# Designing an antibody Fv against a hydrogenase maturation protease

The target is a hydrogenase maturation protease from a Chloroflexota bacterium: MTDRVLVVGVGNDLLGDDGFGIVALRRLAARGVPAGVELLETGIAGVALAQELVAGYDAVIVLDAADSGSPPGTLKLLTVDVPDPARLGADERRALMSDMHRAVPSLALVLARALNALPPRVFILGCQPGSTDLGMGLSQPVALAVEAAVERVLEMIHVQGRAEAHPRALVETRA

The starting Fv: VH: QVQLTESGPGLVAPSQSLSITCTVSGFSLRSSAVHWVRQPPGKGLEWLVVIYFGGGPDYNSALKSRLSISKDNSKSQVFLKMNSLQTDDTAMYYCARFNYDSYWGQGTTLTVSS VL: DIELTQSPATLSVTPGDSVSLSCRASQSISKVLHWYQQKSHESPRLLIKYASILDSGIPSRFSGSGSGTDFTLSINSVETEDFGMYFCQQRYDEKLTFGGGTKLEIK

The predicted pose of the binder on its target:
């Protein structure tokens, strides 16, 4: 394992299934990750992610609750092509920068690109939420999906005893 | 070099509160969880609590009402507090980083005695 | 919470003997079980990860096996430096737990 990988859990564990990324990351942390893999929790604001990416990574894997219109607990793996802010007009760049405090994960990744910190490989592993009502705890379909998400991430980072040659995709969509 | 070092009061009277600090180096608290584990003399290991990257905790269910944990990322320090100490809280207290590799501090002894 | 039960509590052997230590989980934890050695007045030392993977620098006389609820740590030809306590740890859920330990002592 020579790659440097960041795995990021995004969300709020006080808002039901919006805690998927946080719970999955904490489960992954309990399993343990090899050297070269760093873990980060962040809320829905993207600044912490962009700041961490400045340290330099070969890949980032984002764990997030994402509404895709699928049944609750459905996992989708996306590879993301982040736009180059240098090819945006001045008004577009200004609008992008002013919105980063409200960023969804994709906007945080655009900020990272603007800082010349975006890894060449960007993945989002999204779980369809069922409920984001106030309260701790995941719905049963999303709680079951946490285990599958952790196994997929371990597969992608090639943890000894669980390694495969390459990740298996559920769905790929460019952003 | 990953290192963890515990510091605490050593001796505390019953009914008082424990406050112990784990100082870490070689990794960032922003990207690693830190655990506390205790070991009473001649006995086994008891997991107490974890503080995660974002500052949230999970506690041992039996001790949750007496424990609190916090950290200061910029100082690389983790703080454990335990209220209402009793003599059976006498133990070696370790902080640890449990990852693919495991790193433990050397431990700090707490004696609860009147 | 997931309970881990270690047996035997104490194992008395002569250097050169081969031994096996047992750890049983109260529910399936897949292969997510780690083994630690602890010598007197020292912090625990990781031996085995994920039931069967030796940590870096651990002698090949140590091995681990098992999945689900039943796990075994084996030591082929015990050396004098191997005497001490052995603990299993599950990392299957976020609230980690340890077994009660097995003391390996000289006969």

The site centres on a target helix bearing R26, R27, A30 and R31, the following loop from G32 to P34, and a strand from E38 to E41. VH covers the strand and reaches the helix and loop, while VL lies mainly against the helix.

Numbering is sequential along each chain, and binder residues are marked VH or VL. Every structure and binding effect here is computed, and none is measured. Each candidate is built on the current lead and compared with it.

## 1. VL S30→R/R91→L

What happens if CDR-L1 gains an arginine and CDR-L3 loses one? The pair is predicted to impair binding severely, and the model cannot place the candidate reliably.

VL S30 has no steady contact, but VL R91 packs against target A30 and hydrogen-bonds through its backbone to target R31. That makes the leucine the likelier cause, though the mutations are not separated. The starting design remains the current lead.

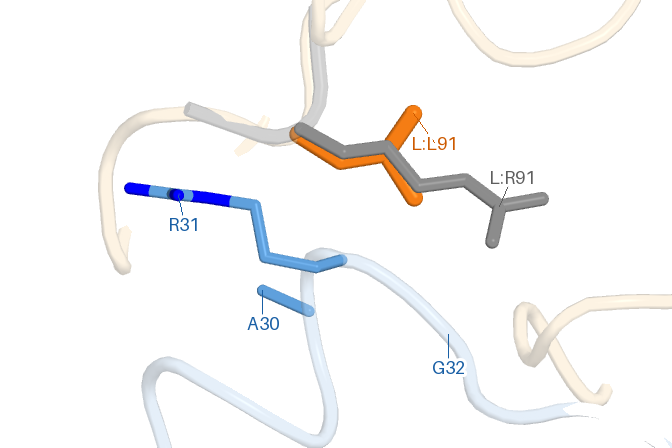
VL R91→L, overlaid on the lead's pose, near target A30, R31 and G32, with the old side chain gray, the new one orange and the target blue. Here and below, any dashes link polar atoms that lie close in one sampled model; some don't hold up in repeat predictions, and the text doesn't count them.

## 2. VH R30→I/S31→Y

How does CDR-H1 respond to isoleucine and tyrosine? Predicted binding is greatly reduced, with no trustworthy pose, and neither is kept.

VH R30 only grazes target L39 and L40, whereas VH S31 hydrogen-bonds to target E38. Tyrosine also has a hydroxyl, but holds it much farther out, on a ring that may not fit beside the strand.

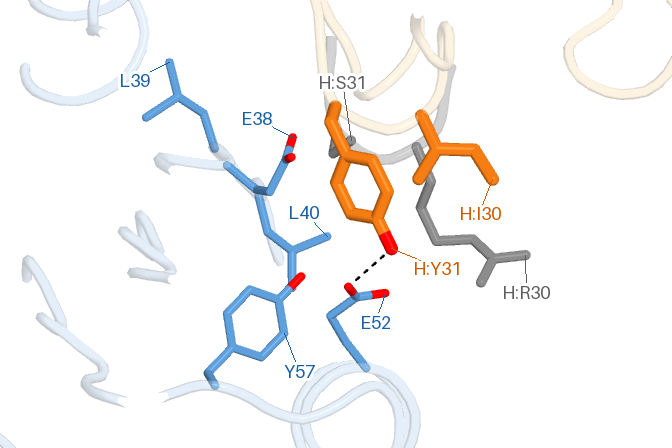
VH R30→I/S31→Y near target E38, L39 and L40.

## 3. VH F53→I/G56→L

Do two aliphatic side chains suit CDR-H2? By the model, this candidate is far less likely to bind, and its placement is uncertain. The lead stands.

VH F53 lies against target L25, A29, L39 and E41, a largely nonpolar patch between helix and strand. Isoleucine is shorter and branches near the backbone, so it may fill this patch poorly. Replacing VH G56, which skims target R26, could also strain the loop.

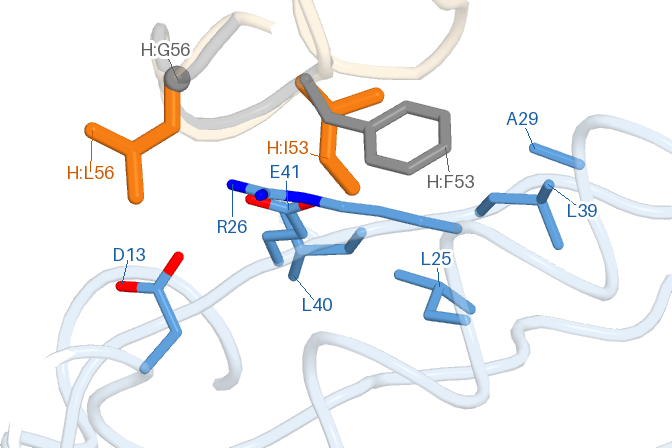
VH F53→I/G56→L, overlaid on the lead's pose, near target L25, R26, A29, L39 and E41.

## 4. VL S30→K/D93→E

What about a lysine in CDR-L1 and a longer acid in CDR-L3? Together they are predicted to improve binding, and this candidate becomes the current lead.

Where serine had no lasting partner, VL K30 forms salt bridges with target E147 and E151, on a second helix. VL 93 stays peripheral, brushing target R27 and A30 before and only A30 afterwards. The new charge pairing is the plausible source of the gain.

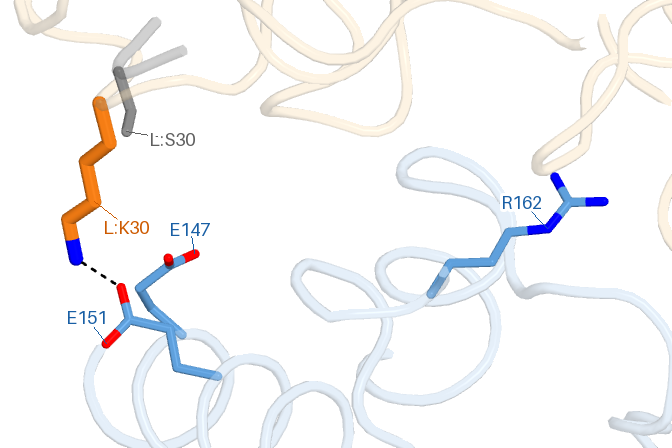
VL S30→K near target E147 and E151.

## 5. VH Y52→E and VL K30→S

What follows if CDR-H2 takes an acid while VL 30 returns to serine? The combination is predicted to be strongly deleterious, yields no dependable pose, and is dropped.

The reversion removes the lysine that pairs with target E147 and E151, but the starting design docks without it. Suspicion therefore also falls on losing the VH Y52 ring, which packs against target R26. An opposite charge may be a poor substitute for a flat surface against arginine.

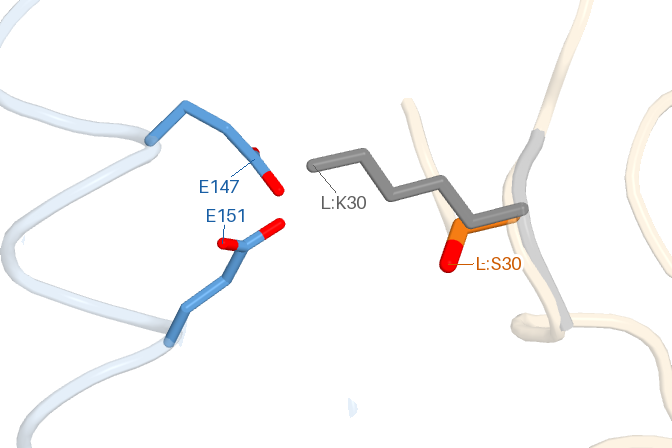
VL K30→S, overlaid on the lead's pose, near target E147 and E151.

## 6. VH Y100→F and VL R91→L

How do less polar residues fare in both CDR3 loops? They are predicted to weaken binding sharply, leaving the pose unresolved and the lead unchanged.

VH Y100 packs on target V33 and P34 and makes a backbone-to-backbone hydrogen bond with V33, all of which phenylalanine could in principle retain. In this lead, VL R91 hydrogen-bonds to the backbone of target A30, which a leucine side chain cannot do. That loss seems the likelier problem.

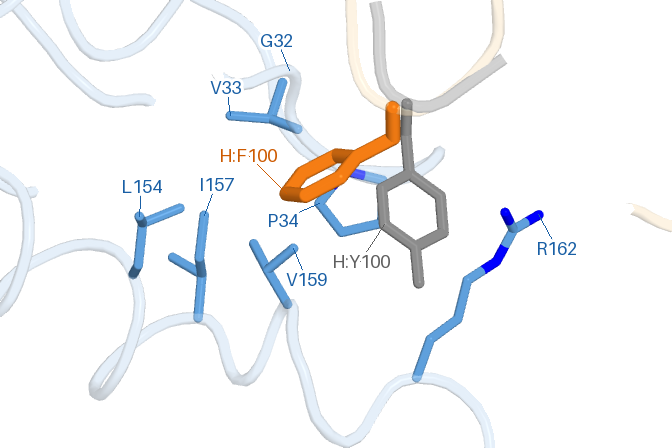
VH Y100→F, overlaid on the lead's pose, near target G32, V33 and P34.

## 7. VH F53→M and VL V32→A

What do methionine in CDR-H2 and alanine in CDR-L1 bring? Predicted binding is improved, and both pass into the current lead.

VH M53 touches the same target residues as phenylalanine: L25, A29, L39 and E41. Its flexible, unbranched chain may settle into the patch more easily. VL A32 gives up most of valine's packing on target R31. Elsewhere, VL L96 gains contact with target A30, and VL K30 loses its salt bridge to target E151. These exchanges do not show which mutation helps.

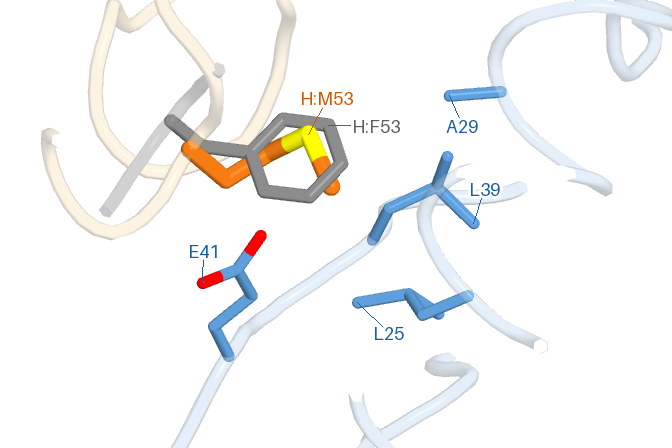
VH F53→M among target L25, A29, L39 and E41.

## 8. VH M53→I and VL E94→D

Are these two conservative substitutions interchangeable with the originals? They are predicted to impair binding heavily, with no credible pose, so the lead keeps its residues.

VL E94 packs on target R26 and R27 and forms a salt bridge with R27, and aspartate has less reach. Meanwhile, both candidates with isoleucine at VH 53 have fared badly, suggesting that the patch at target L25 and L39 needs the right shape as well as hydrophobicity.

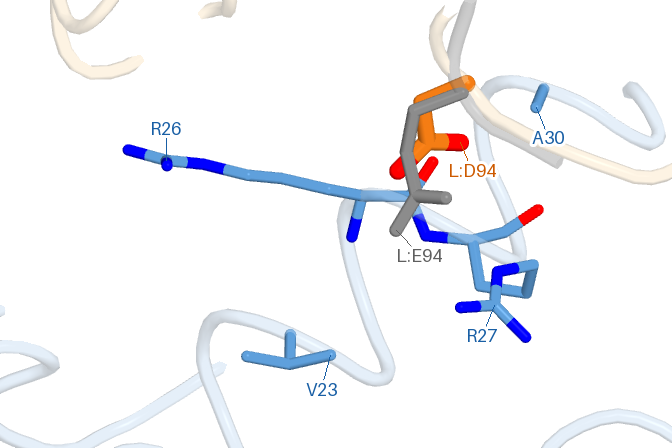
VL E94→D, overlaid on the lead's pose, near target R26, R27 and A30.

## 9. VL R91→W/E93→D

How does CDR-L3 do with a tryptophan and its original aspartate? This candidate is less likely to bind, by the model, and is set aside.

VL W91 packs on target A29 and A30 but loses arginine's hydrogen bonds to A30 and R31. Previously marginal, VL 93 now forms salt bridges with target R27 and R31, while VL E94 loses its packing on target R26 and R27. Even with further polar contacts gained elsewhere, the new interactions apparently do not repay the lost ones.

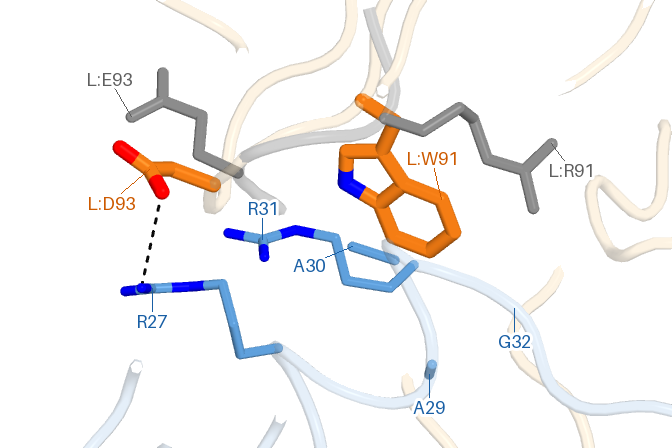
VL R91→W/E93→D near target R27, A29, A30 and R31.

## 10. VH Y52→S/D58→E

What results from shortening one CDR-H2 side chain and lengthening another? Predicted binding is much reduced, and the lead stays.

VH S52 loses tyrosine's packing on target R26, and VH 58 has no steady partner with either acid. The pose shifts, breaking the salt bridge from VL E94 to target R27 and the packing of VH S31 on target E38. The ring at VH 52 may thus help position the whole Fv.

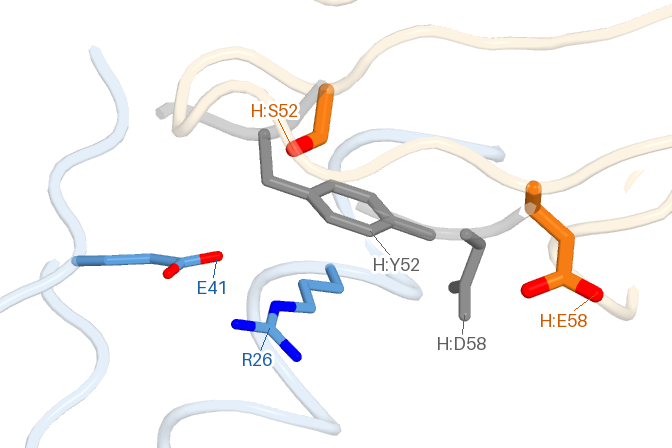
VH Y52→S/D58→E near target R26 and E41.

## 11. VL Y92→E/E94→D

What is the effect of a more acidic CDR-L3? The pair is predicted to be neutral and is not adopted.

VL Y92 packs on target R31 and E147 and makes a backbone hydrogen bond to R31. Glutamate trades these for a salt bridge with R31, but sits near the like-charged E147, so gains and costs may cancel. VL D94 keeps the salt bridge to target R27 without the packing. Its tolerance here points further toward isoleucine as the trouble in candidate 8.

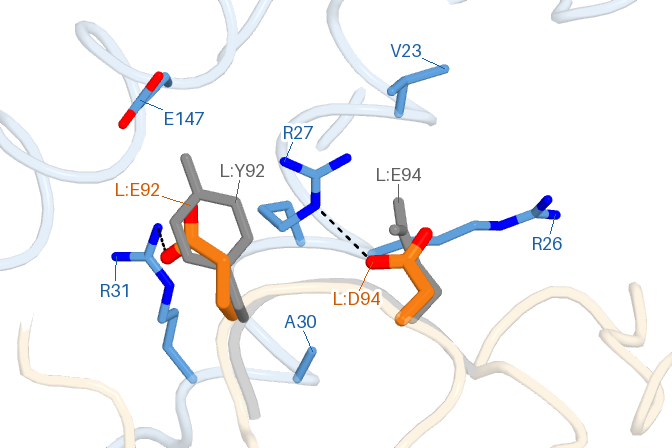
VL Y92→E/E94→D near target R26, R27, R31 and E147.

## 12. VH S31→T/Y52→F

Does adding a methyl in CDR-H1 and removing a hydroxyl in CDR-H2 matter? The two are predicted to strengthen binding, and this becomes the current lead.

VH T31 preserves serine's hydrogen bond and packing with target E38, and adds packing and a backbone-to-backbone hydrogen bond with target L39. VH F52 still rests on target R26, so the hydroxyl appears dispensable. Although VL Y92 loses contact with target E147, the closer fit to the strand may explain the gain.

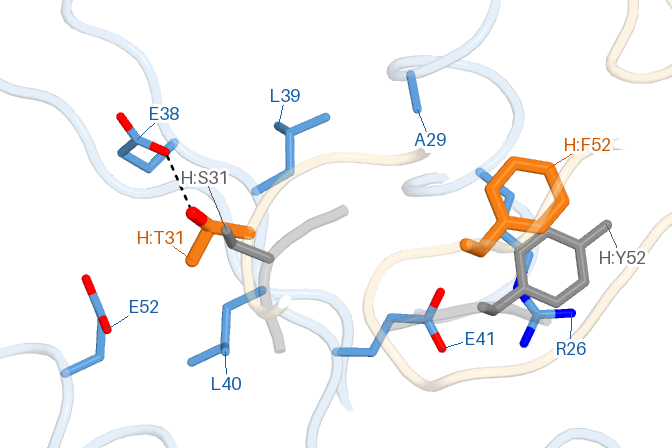
VH S31→T/Y52→F near target R26, E38 and L39.

## 13. VL A32→Y/Y50→T

What if a tyrosine moves from CDR-L2 to CDR-L1? Predicted binding is essentially unchanged, and the lead is retained.

VL Y50 packs on target R31 and hydrogen-bonds to the backbone of R31 and G32, and threonine keeps none of this. However, VL Y32 packs on R31, which alanine hardly reached, and hydrogen-bonds to target E151. One ring seems to compensate for the other.

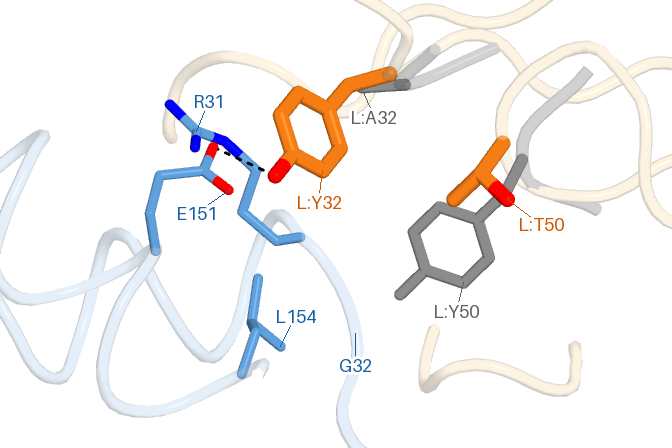
VL A32→Y/Y50→T near target R31, G32 and E151.

## 14. VL K30→R/I53→E

How do arginine in CDR-L1 and glutamate in CDR-L2 compare with the lead? They are predicted to be neutral, and neither is carried forward.

By now VL K30 only brushes target E147 and E151, and arginine is similarly distant from target E147 and H166. VL E53 touches target Q160, where isoleucine had no regular contact. Both positions lie at the rim, which may be why little changes.

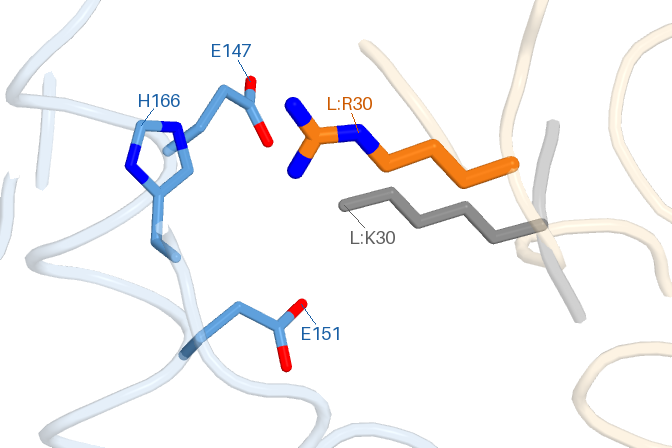
VL K30→R near target E147, E151 and H166.

## 15. VL R91→Y/E94→K

What happens when CDR-L3 takes a tyrosine and a lysine? The candidate is predicted to weaken binding drastically, and no reliable pose emerges. It is discarded.

The mutations remove both the arginine that hydrogen-bonds to the backbone of target A30 and the glutamate that pairs with target R27. Lysine would also bring positive charge toward target R26 and R27, where repulsion is likely.

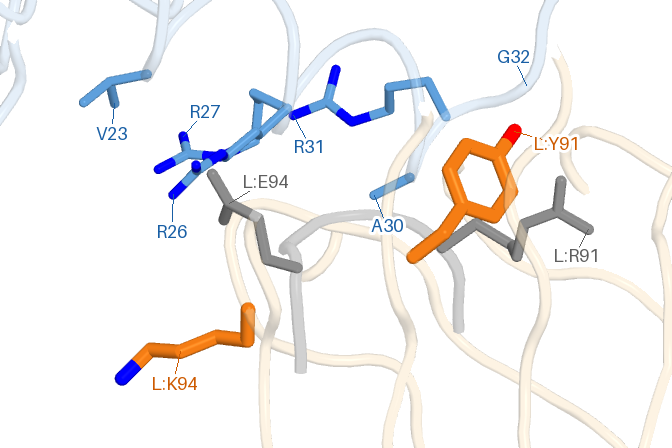
VL R91→Y/E94→K, overlaid on the lead's pose, near target R26, R27, A30 and R31.

## 16. VH M53→E and VL L54→Q

Do polar residues suit the two CDR2 loops? By the model, binding becomes far less likely and the pose is in doubt, so the lead holds.

VL L54 has no steady target contact, which directs attention to VH 53. Glutamate there would put a charge against target L25, A29 and L39, close to the acidic E41. Both desolvation and repulsion could count against it.

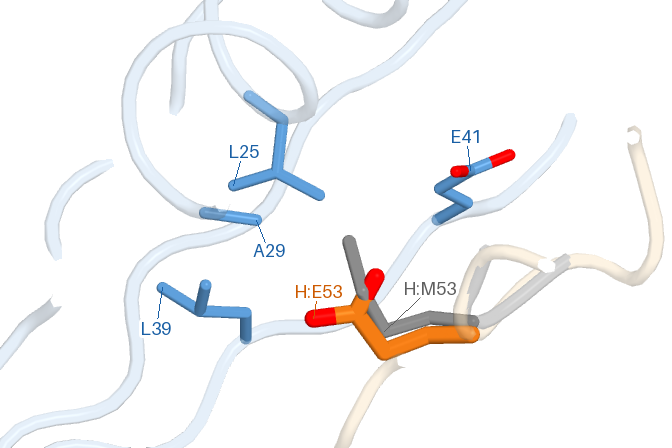
VH M53→E, overlaid on the lead's pose, among target L25, A29, L39 and E41.

## 17. VH Y100→I and VL R91→L

What comes of aliphatic residues in both CDR3 loops? The pair is predicted to be deleterious and is not kept.

VH I100 packs on target G32, V33 and P34, but tyrosine's backbone hydrogen bond with V33 is gone. VL L91 retains the backbone hydrogen bond to target R31 and loses the bond to target A30. Extra packing again seems not to replace hydrogen bonds to the target's main chain.

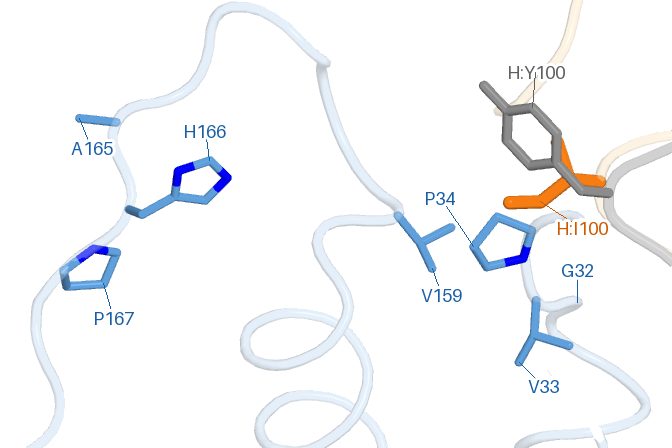
VH Y100→I near target G32, V33 and P34.

## What this target wants

Candidate 12 is the best overall, carrying VH S31→T/Y52→F/F53→M and VL S30→K/V32→A/D93→E. It has a confidently modelled interface and is predicted to bind far better than the starting design.

Its sequence: VH: QVQLTESGPGLVAPSQSLSITCTVSGFSLRTSAVHWVRQPPGKGLEWLVVIFMGGGPDYNSALKSRLSISKDNSKSQVFLKMNSLQTDDTAMYYCARFNYDSYWGQGTTLTVSS VL: DIELTQSPATLSVTPGDSVSLSCRASQSIKKALHWYQQKSHESPRLLIKYASILDSGIPSRFSGSGSGTDFTLSINSVETEDFGMYFCQQRYEEKLTFGGGTKLEIK

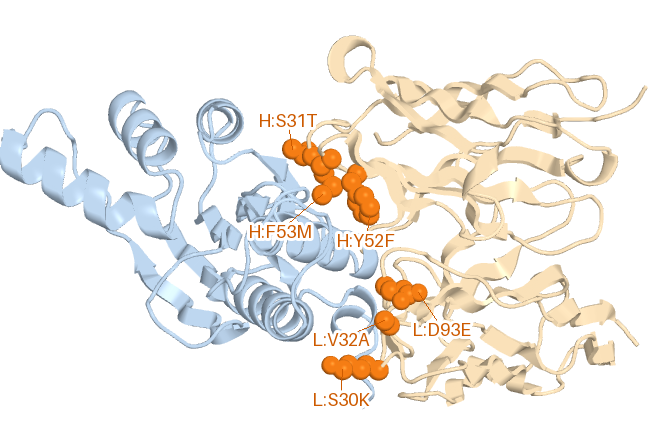
The final complex, with the target pale blue, the binder pale orange and side chains that differ from the start as orange spheres.

In VH, the predictions favor a small hydroxyl side chain at 31 for target E38 and L39, an aromatic ring at 52 against target R26, and methionine at 53 in the nonpolar patch. VH N99 and Y100 hold the target loop through hydrogen bonds to the backbone of V33.

In VL, they favor arginine at 91 for the backbone of target A30, and an acid at 94 for target R27. Target R31 is covered by VL Y50 and Y92, though each can be exchanged when other contacts compensate. A basic residue at VL 30 suits target E147 and E151, but that contact fades in later leads.

The predictions argue against tyrosine at VH 31, losing the ring at VH 52, isoleucine or an acid at VH 53, replacing VL R91, and a positive charge at VL 94. Because every mutation is tested with a partner, these preferences remain inferences about individual positions.